The target is the small ribosomal subunit protein bS6 from Chloroflexota.

Target sequence: MAYELMYVVRPTVDEQTLASINEKVEKFITSAGGEVVKRDDWGKRRLAYPIAKFTEGFYAVLTFNFSPTAVRDLERALKLTEQVLRFIVVRLEDA

Starting nanobody, numbered sequentially along the chain: EVQLVESGGGVVQPGGSLRLSCVASRIRVSRYRMAWYRQTPGNQRDWLATIFASGIIFYADSVKGRFTVSRDNAKNTVYLQMNSLRPEDTALYYCRDETYDYWGQGTLVTVSS

A model of the two together, with the target as the first chain:
């Protein structure tokens, strides 16, 4: 099944830390048997609402194929990743 | 097959407004990454805005504050509200499904006095 993950990383991380977090997030997907189809990095953007007093963050969007049964574990792993301020996982419809 | 049909283009004076519509078939706009682009002759298509499946919206700096994206899930339609139009906004405007890379045929917007 195709999914979209949007996640937001604290704006205070440096470039090396951001790269490490991005790799870790992709690993959550691939280690559970998923396939990342597309990665879009949107850079630092303002949040619609402050999160933990931050008003901006580094946005990234992944399109990936994944098992519906593994989504809960992915969400748990993202919740435990301290520098990730917010994430949203949405199941896409096939064309 | 996914189909995207833009409408609402036309001729408008500088400072005017237009609302473009993109009606989708075979997909739910609420579950896909939808975007607006524009193109002038001889140039690449310029990205304007993206509305994600989550409902979050990003805008290009060139249109931020003047253009607004919205969607109506009941009508399966994405909108581009264009305000404070200028002659340089004259272009063919495209709706795009960025998840699977489908494009509409475009709707022409001409801003001239």
């Amino acid at each position: 099944m195709a999914y979209e993950l949007m996640y937001v990383v604290r704006p205070t991380v440096d470039e090396q830390t951001l790269a490490s977090i991005n790799e870790k997030v992709e690993k959550f997907i691939t280690s559970a048997g998923g396939e990342v189809v597309k990665r879009d990095d949107w850079g630092k953007r303002r949040l619609a609402y402050p999160i933990a007093k931050f008003t901006e963050g580094f946005y990234a969007v992944l399109t990936f194929n994944f098992s519906p049964t593994a989504v809960r574990d992915l969400e748990r792993a993202l919740k435990l990743t301290e520098q990730v301020l917010r994430f949203i996982v949405v199941r896409l419809e096939d064309a | 097959e996914v189909q995207l049909v833009e409408s609402g283009g036309g001729v408008v004076q500088p400072g005017g407004s237009l609302r473009l519509s993109c009606v989708a078939s075979r997909i739910r706009v609420s579950r896909y990454r939808m975007a607006w682009y524009r193109q002038t002759p001889g140039n690449q298509r310029d990205w304007l805005a993206t509305i994600f499946a989550s409902g979050i919206i990003f805008y290009a700096d060139s249109v931020k504050g003047r253009f607004t994206v919205s969607r109506d899930n009941a009508k399966n339609t994405v909108y581009l509200q264009m305000n404070s139009l200028r002659p340089e906004d004259t272009a063919l405007y495209y709706c795009r499904d960025e998840t699977y890379d489908y494009w509409g045929q475009g709707t022409l917007v001409t801003v001239s006095s």

All structures here, and every judgment of whether a change strengthens, weakens or preserves binding, come from computation rather than measurement.

## Step 1: F58Q

The binder's F58, in CDR2, rests against target residues W42, R45 and Y59. With glutamine in its place, predicted binding is weaker, so F58 stays.

The variant has no reliable pose, leaving its contacts unknown. A flexible, polar amide is probably a poor substitute for a flat ring among these aromatic and arginine side chains.

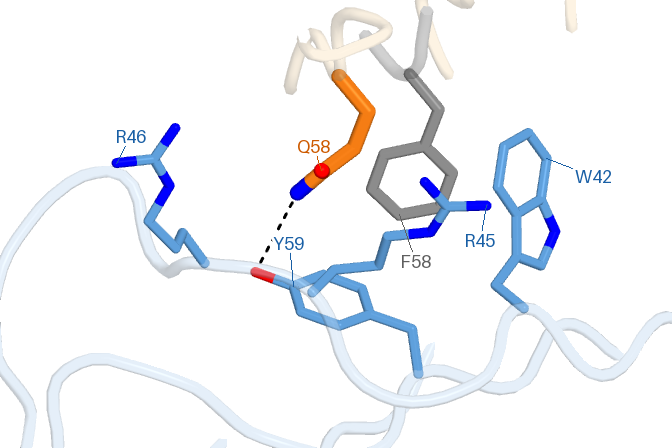
F58Q beside target W42, R45, R46 and Y59, with the old side chain gray, the new one orange and target residues blue. Here and below, any dashes link polar atoms that lie close in one sampled model; the text goes by what most predictions agree on, which may be fewer bonds.

## Step 2: Y32E/A53V

In the binder's CDR1, Y32 touches target E93 and hydrogen-bonds to the backbone of E93, D94 and A95. In CDR2, A53 touches target V90 and makes a backbone hydrogen bond to E4. Changing them to glutamate and valine weakens predicted binding, and neither substitution is kept.

The model cannot place this variant with confidence. Glutamate may be repelled by the target's acidic tail, or valine may crowd its neighbors, but the effects cannot be separated.

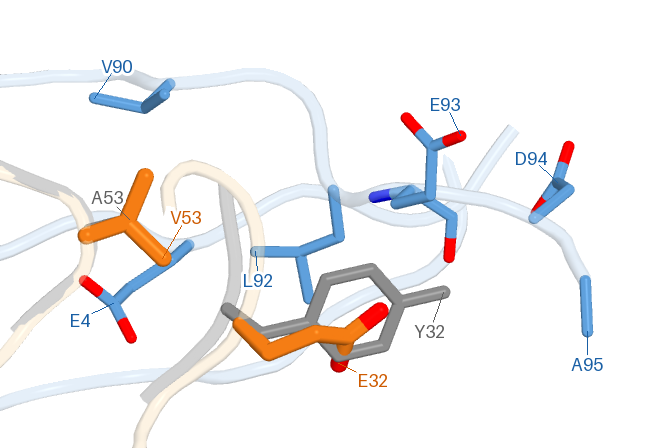
Y32E/A53V with target E4, V90 and L92 through A95.

## Step 3: I27K

The binder's I27, in CDR1, only grazes target E93. Lysine here gives stronger predicted binding, making this the best design so far.

K27 hydrogen-bonds to the backbone of target D94 and lies against A95. Binder R31 gains contact with target L92, and binder Y100 bonds to the E93 backbone, while binder Y32 loses its bonds to E93 and A95. A long, positive side chain plausibly suits this acidic end of the target.

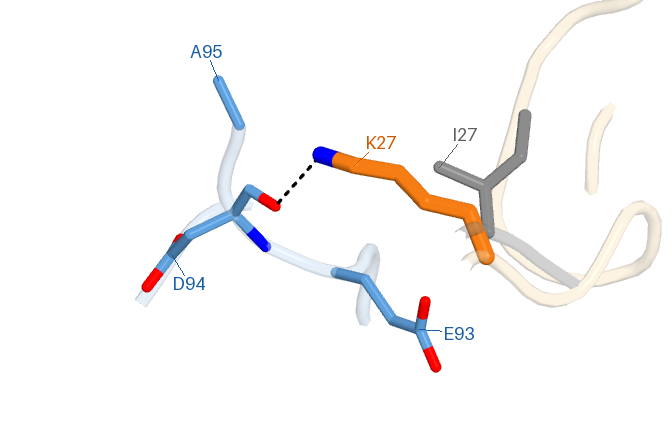
I27K next to target E93, D94 and A95.

## Step 4: Y100L

Leucine replaces the binder's Y100, a CDR3 residue that lies along target E93, D94 and A95 and hydrogen-bonds to the E93 backbone. Predicted binding is about the same, and tyrosine stays.

L100 makes no lasting contact. Binder K27 also loses its bond to target D94, binder R28 its salt bridge to E93, and binder R31 its contact with L92. These tail interactions seem to be dispensable.

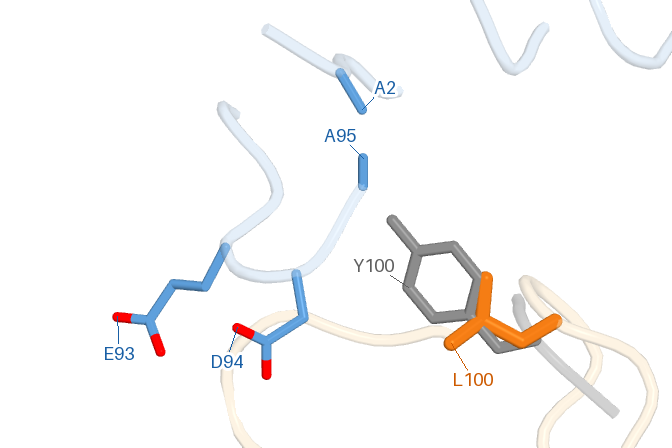
Y100L with target A2, E93, D94 and A95.

## Step 5: E98Q

The binder's E98, in CDR3, is at the edge of contact with target K38. Swapping it for glutamine leaves predicted binding essentially unchanged, and E98 is retained.

Q98 is just as marginal a neighbor of K38, suggesting that the negative charge contributes little here.

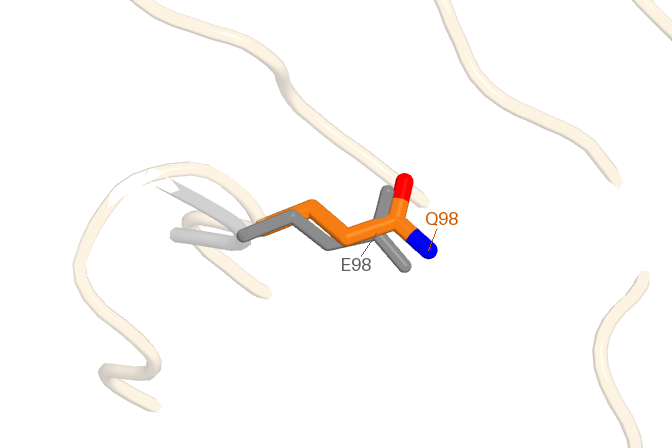
E98Q, with no target residue near enough to draw.

## Step 6: R33F

In the binder's CDR1, R33 forms salt bridges with target E4 and D40 and hydrogen-bonds to T63, while sitting near the like charge of K38. Phenylalanine makes predicted binding far weaker and is dropped.

No dependable pose emerges. The ring can supply neither charge nor side-chain hydrogen bonds, which likely outweighs any relief from repulsion by K38.

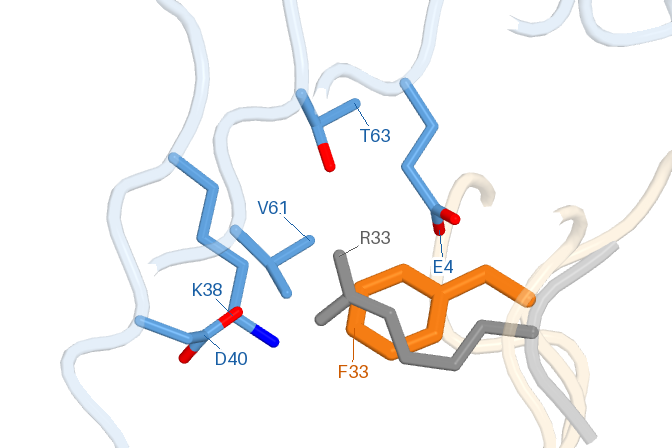
R33F among target E4, K38, D40, V61 and T63.

## Step 7: F58G

Glycine removes the binder's F58 side chain from its seat on target W42, R45 and Y59. The result is weaker predicted binding, so the ring remains.

G58 has no persistent contact with the target. Binder I56 picks up target Y49, while binder R31 loses L92. The likely cost is the aromatic patch left uncovered.

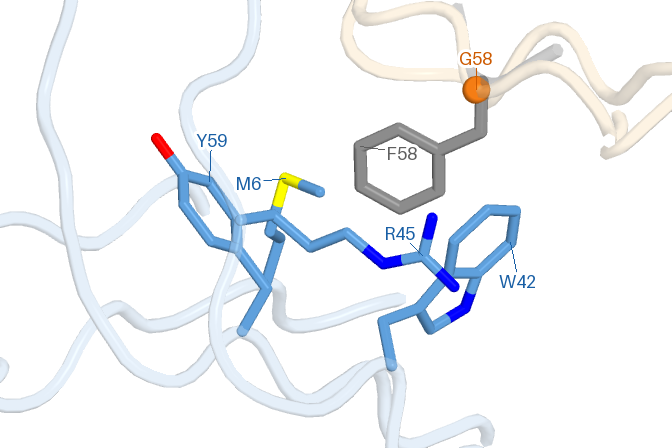
F58G with target M6, W42, R45 and Y59.

## Step 8: T99V

The binder's T99, in CDR3, just brushes target L92. Predicted binding is stronger with valine, which joins K27 in the best design so far.

V99 settles against L92. Valine has nearly the shape of threonine, with a methyl replacing the hydroxyl, so it probably makes a better partner for the nonpolar leucine.

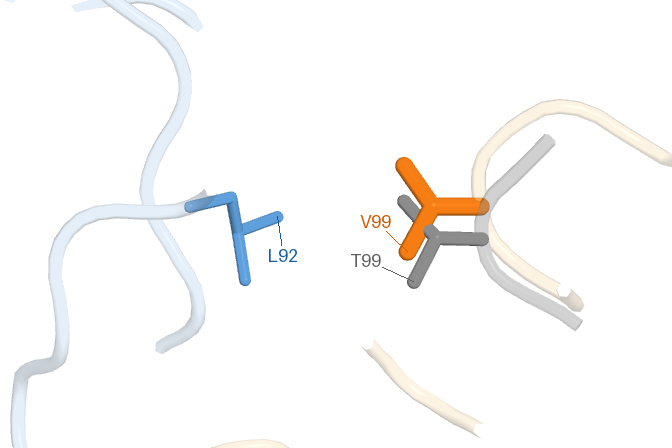
T99V beside target L92.

## Step 9: K27I/F58M

Binder K27, now touching target E93 and A95 and bonding to the backbone of D94 and A95, returns to isoleucine. Binder F58, on target W42, R45 and Y59, becomes methionine. Together they give much weaker predicted binding, and both are discarded.

The pose is too uncertain to read. Undoing an earlier gain and removing the ring could each hurt, but methionine's own effect is unknown.

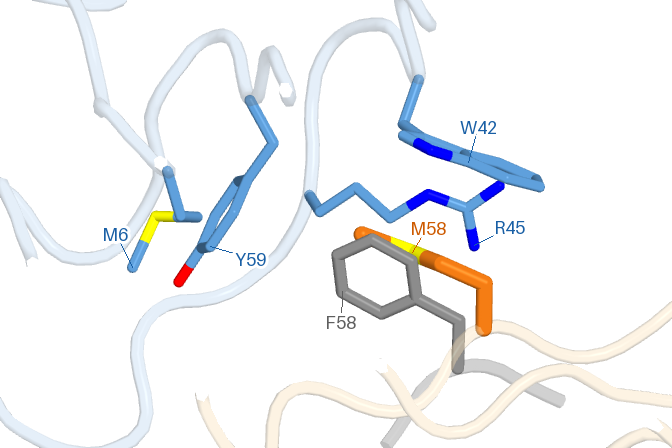
The F58M substitution with target M6, W42, R45 and Y59.

## Step 10: F58E

Glutamate takes the place of binder F58 against target W42, R45 and Y59. Predicted binding weakens sharply, and phenylalanine stays.

There is no trustworthy pose to inspect. Although glutamate could in principle pair with R45, this patch appears to favor a broad nonpolar face over a charge that is costly to strip of water.

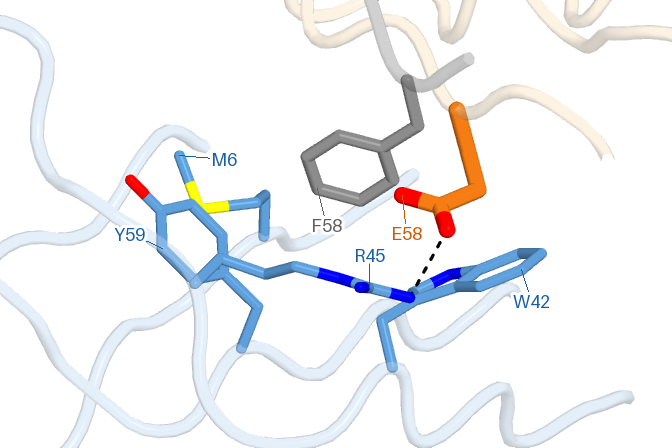
F58E near target M6, W42, R45 and Y59.

## Step 11: R31S/Y32I

The binder's R31 and Y32 both lean on target E93, and R31 also hydrogen-bonds to the backbone of target R91 and E93. With serine and isoleucine in their places, predicted binding is far stronger. Both carry forward.

S31 touches target L92 and bonds to the E93 backbone, while I32 has no stable contact. Binder R33 gains target V61 and is no longer close to K38, and binder V99 gains T63. Binder A53 and S54 lose target V90 and I88, respectively. The smaller side chains may let the binder seat better, though this step cannot divide the credit.

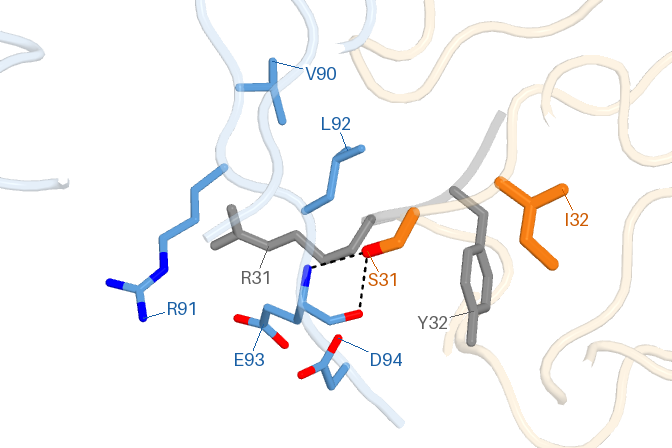
R31S/Y32I alongside target V90 through D94.

## Step 12: R33H

Binder R33 now touches target V61, in addition to its salt bridges with E4 and D40 and its bond to T63. Histidine leaves predicted binding far weaker, so arginine is kept.

The variant's placement is uncertain. Being shorter and mostly neutral, histidine probably cannot bridge the acidic residues as arginine does.

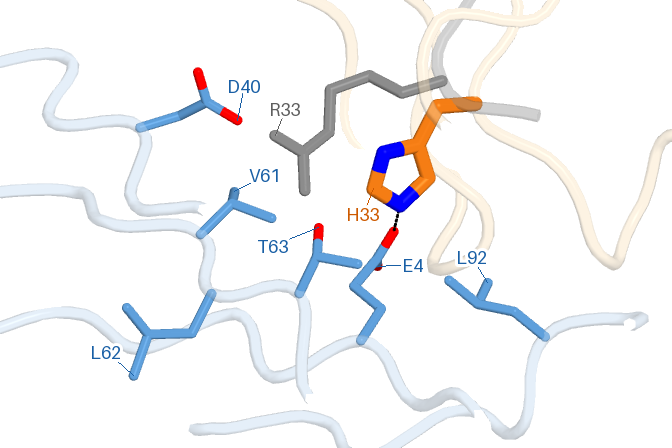
R33H with target E4, D40, V61, L62, T63 and L92.

## Step 13: S31T

Threonine adds a methyl group to binder S31, which touches target L92 and bonds to the E93 backbone. Predicted binding becomes much weaker, and serine stays.

T31 touches both residues and hydrogen-bonds to E93, and binder K27 and R28 gain tail contacts. On the target's strands, however, V61 loses binder R33, T63 loses binder V99, and K38 loses its bond to the backbone of binder E98. The extra bulk may shift the binder toward the tail at the strands' expense.

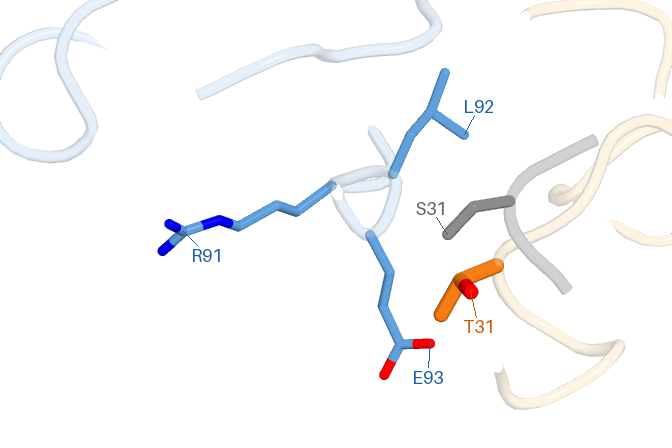
S31T beside target R91, L92 and E93.

## Step 14: R26Y

The binder's R26, in CDR1, hardly reaches target A95. Tyrosine makes little difference to predicted binding and is not adopted.

Y26 remains on the fringe, which may explain the tolerance. Binder T50, A53 and S54 gain contacts with target W42, V90 and I88, respectively, without evident benefit.

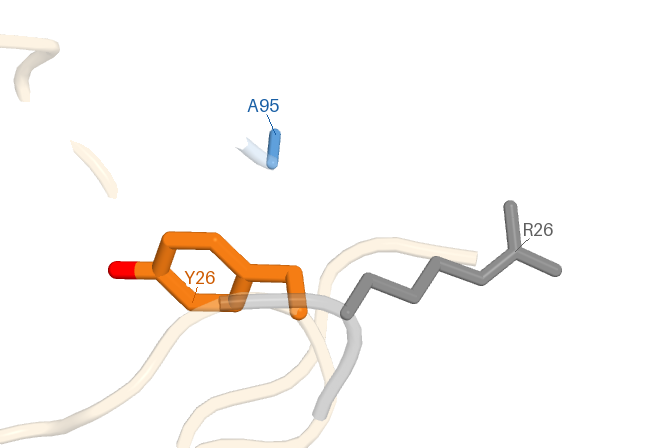
R26Y near target A95.

## Step 15: Y100K

In the best design so far, binder Y100 only skims target V37. Substituting lysine gives far weaker predicted binding, so tyrosine remains.

K100 makes only glancing contact with target D94. Binder K27 and R28 gain contacts with target E93, but binder S31 loses its bond to that residue. Binder R33 also loses target V61, and binder E98 its bond to K38. The local contacts do not explain so large a drop, though the wider shift resembles that with S31T.

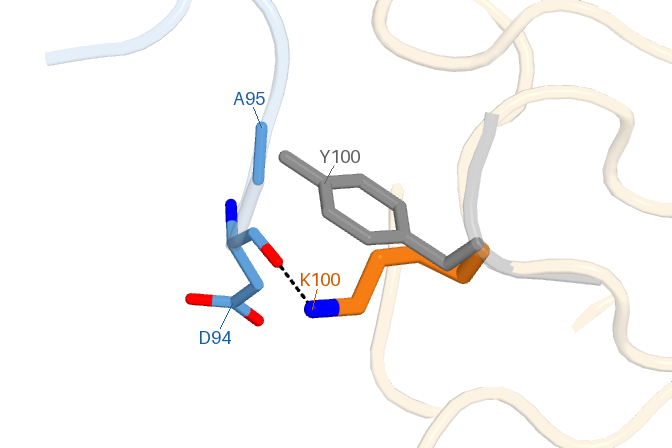
Y100K with target D94 and A95, the old binder overlaid on the new pose.

## Step 16: S31R

Binder S31, against target L92 and bonded to the E93 backbone, returns to arginine while binder I32 stays. Predicted binding is weaker, and serine is retained.

R31 touches L92 and E93 and makes a backbone bond with E93, but lies near the positive target R91. Binder K27 and R28 gain tail contacts, while the strand contacts lost with threonine disappear again. Serine therefore matters in its own right alongside I32, probably through its small size, since neutral threonine also does worse.

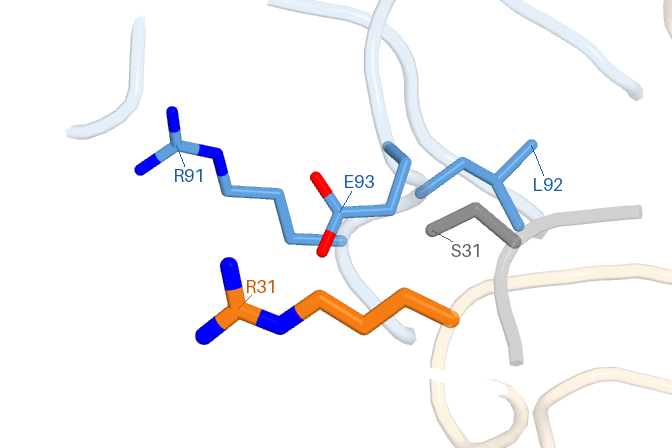
S31R with target R91, L92 and E93.

## What this target wants

The best design overall carries I27K/R31S/Y32I/T99V, with far stronger predicted binding than the start and a confidently modelled interface.

Final sequence: EVQLVESGGGVVQPGGSLRLSCVASRKRVSSIRMAWYRQTPGNQRDWLATIFASGIIFYADSVKGRFTVSRDNAKNTVYLQMNSLRPEDTALYYCRDEVYDYWGQGTLVTVSS

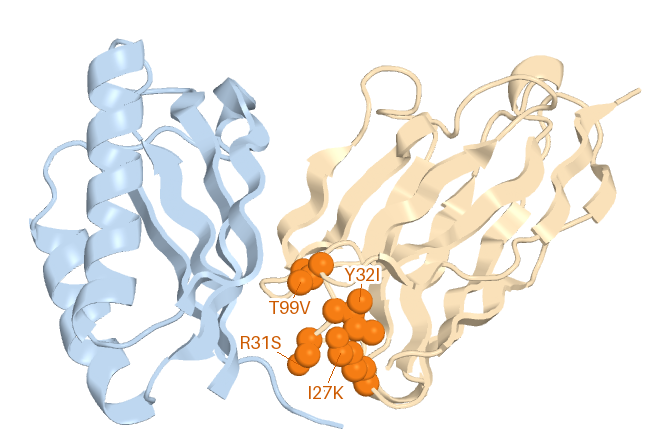
The final complex, with the target pale blue, the binder pale orange and the I27K/R31S/Y32I/T99V side chains as orange spheres.

The predictions favor a binder anchored on the target's strands. Arginine at binder position 33 pairs with target E4 and D40 and reaches V61 and T63. Phenylalanine at 58 covers target W42, R45 and Y59. Binder W47, F52 and I56 extend the packing over target W42, M6 and V61, and the backbone of binder A53 and S54 bonds to target E4, although none of these supporting positions is tested alone.

Around that core, the predictions favor a small serine at binder position 31 and a nonpolar valine at 99. Lysine at 27 helps when introduced, though its tail contacts do not persist in the final model. Binder positions 26 and 98 tolerate the substitutions tried.

The predictions argue against replacing binder R33 with a ring, making position 58 polar or empty, enlarging 31, or putting lysine at 100. Extra contacts with the target's tail do not appear to make up for contacts lost on its strands.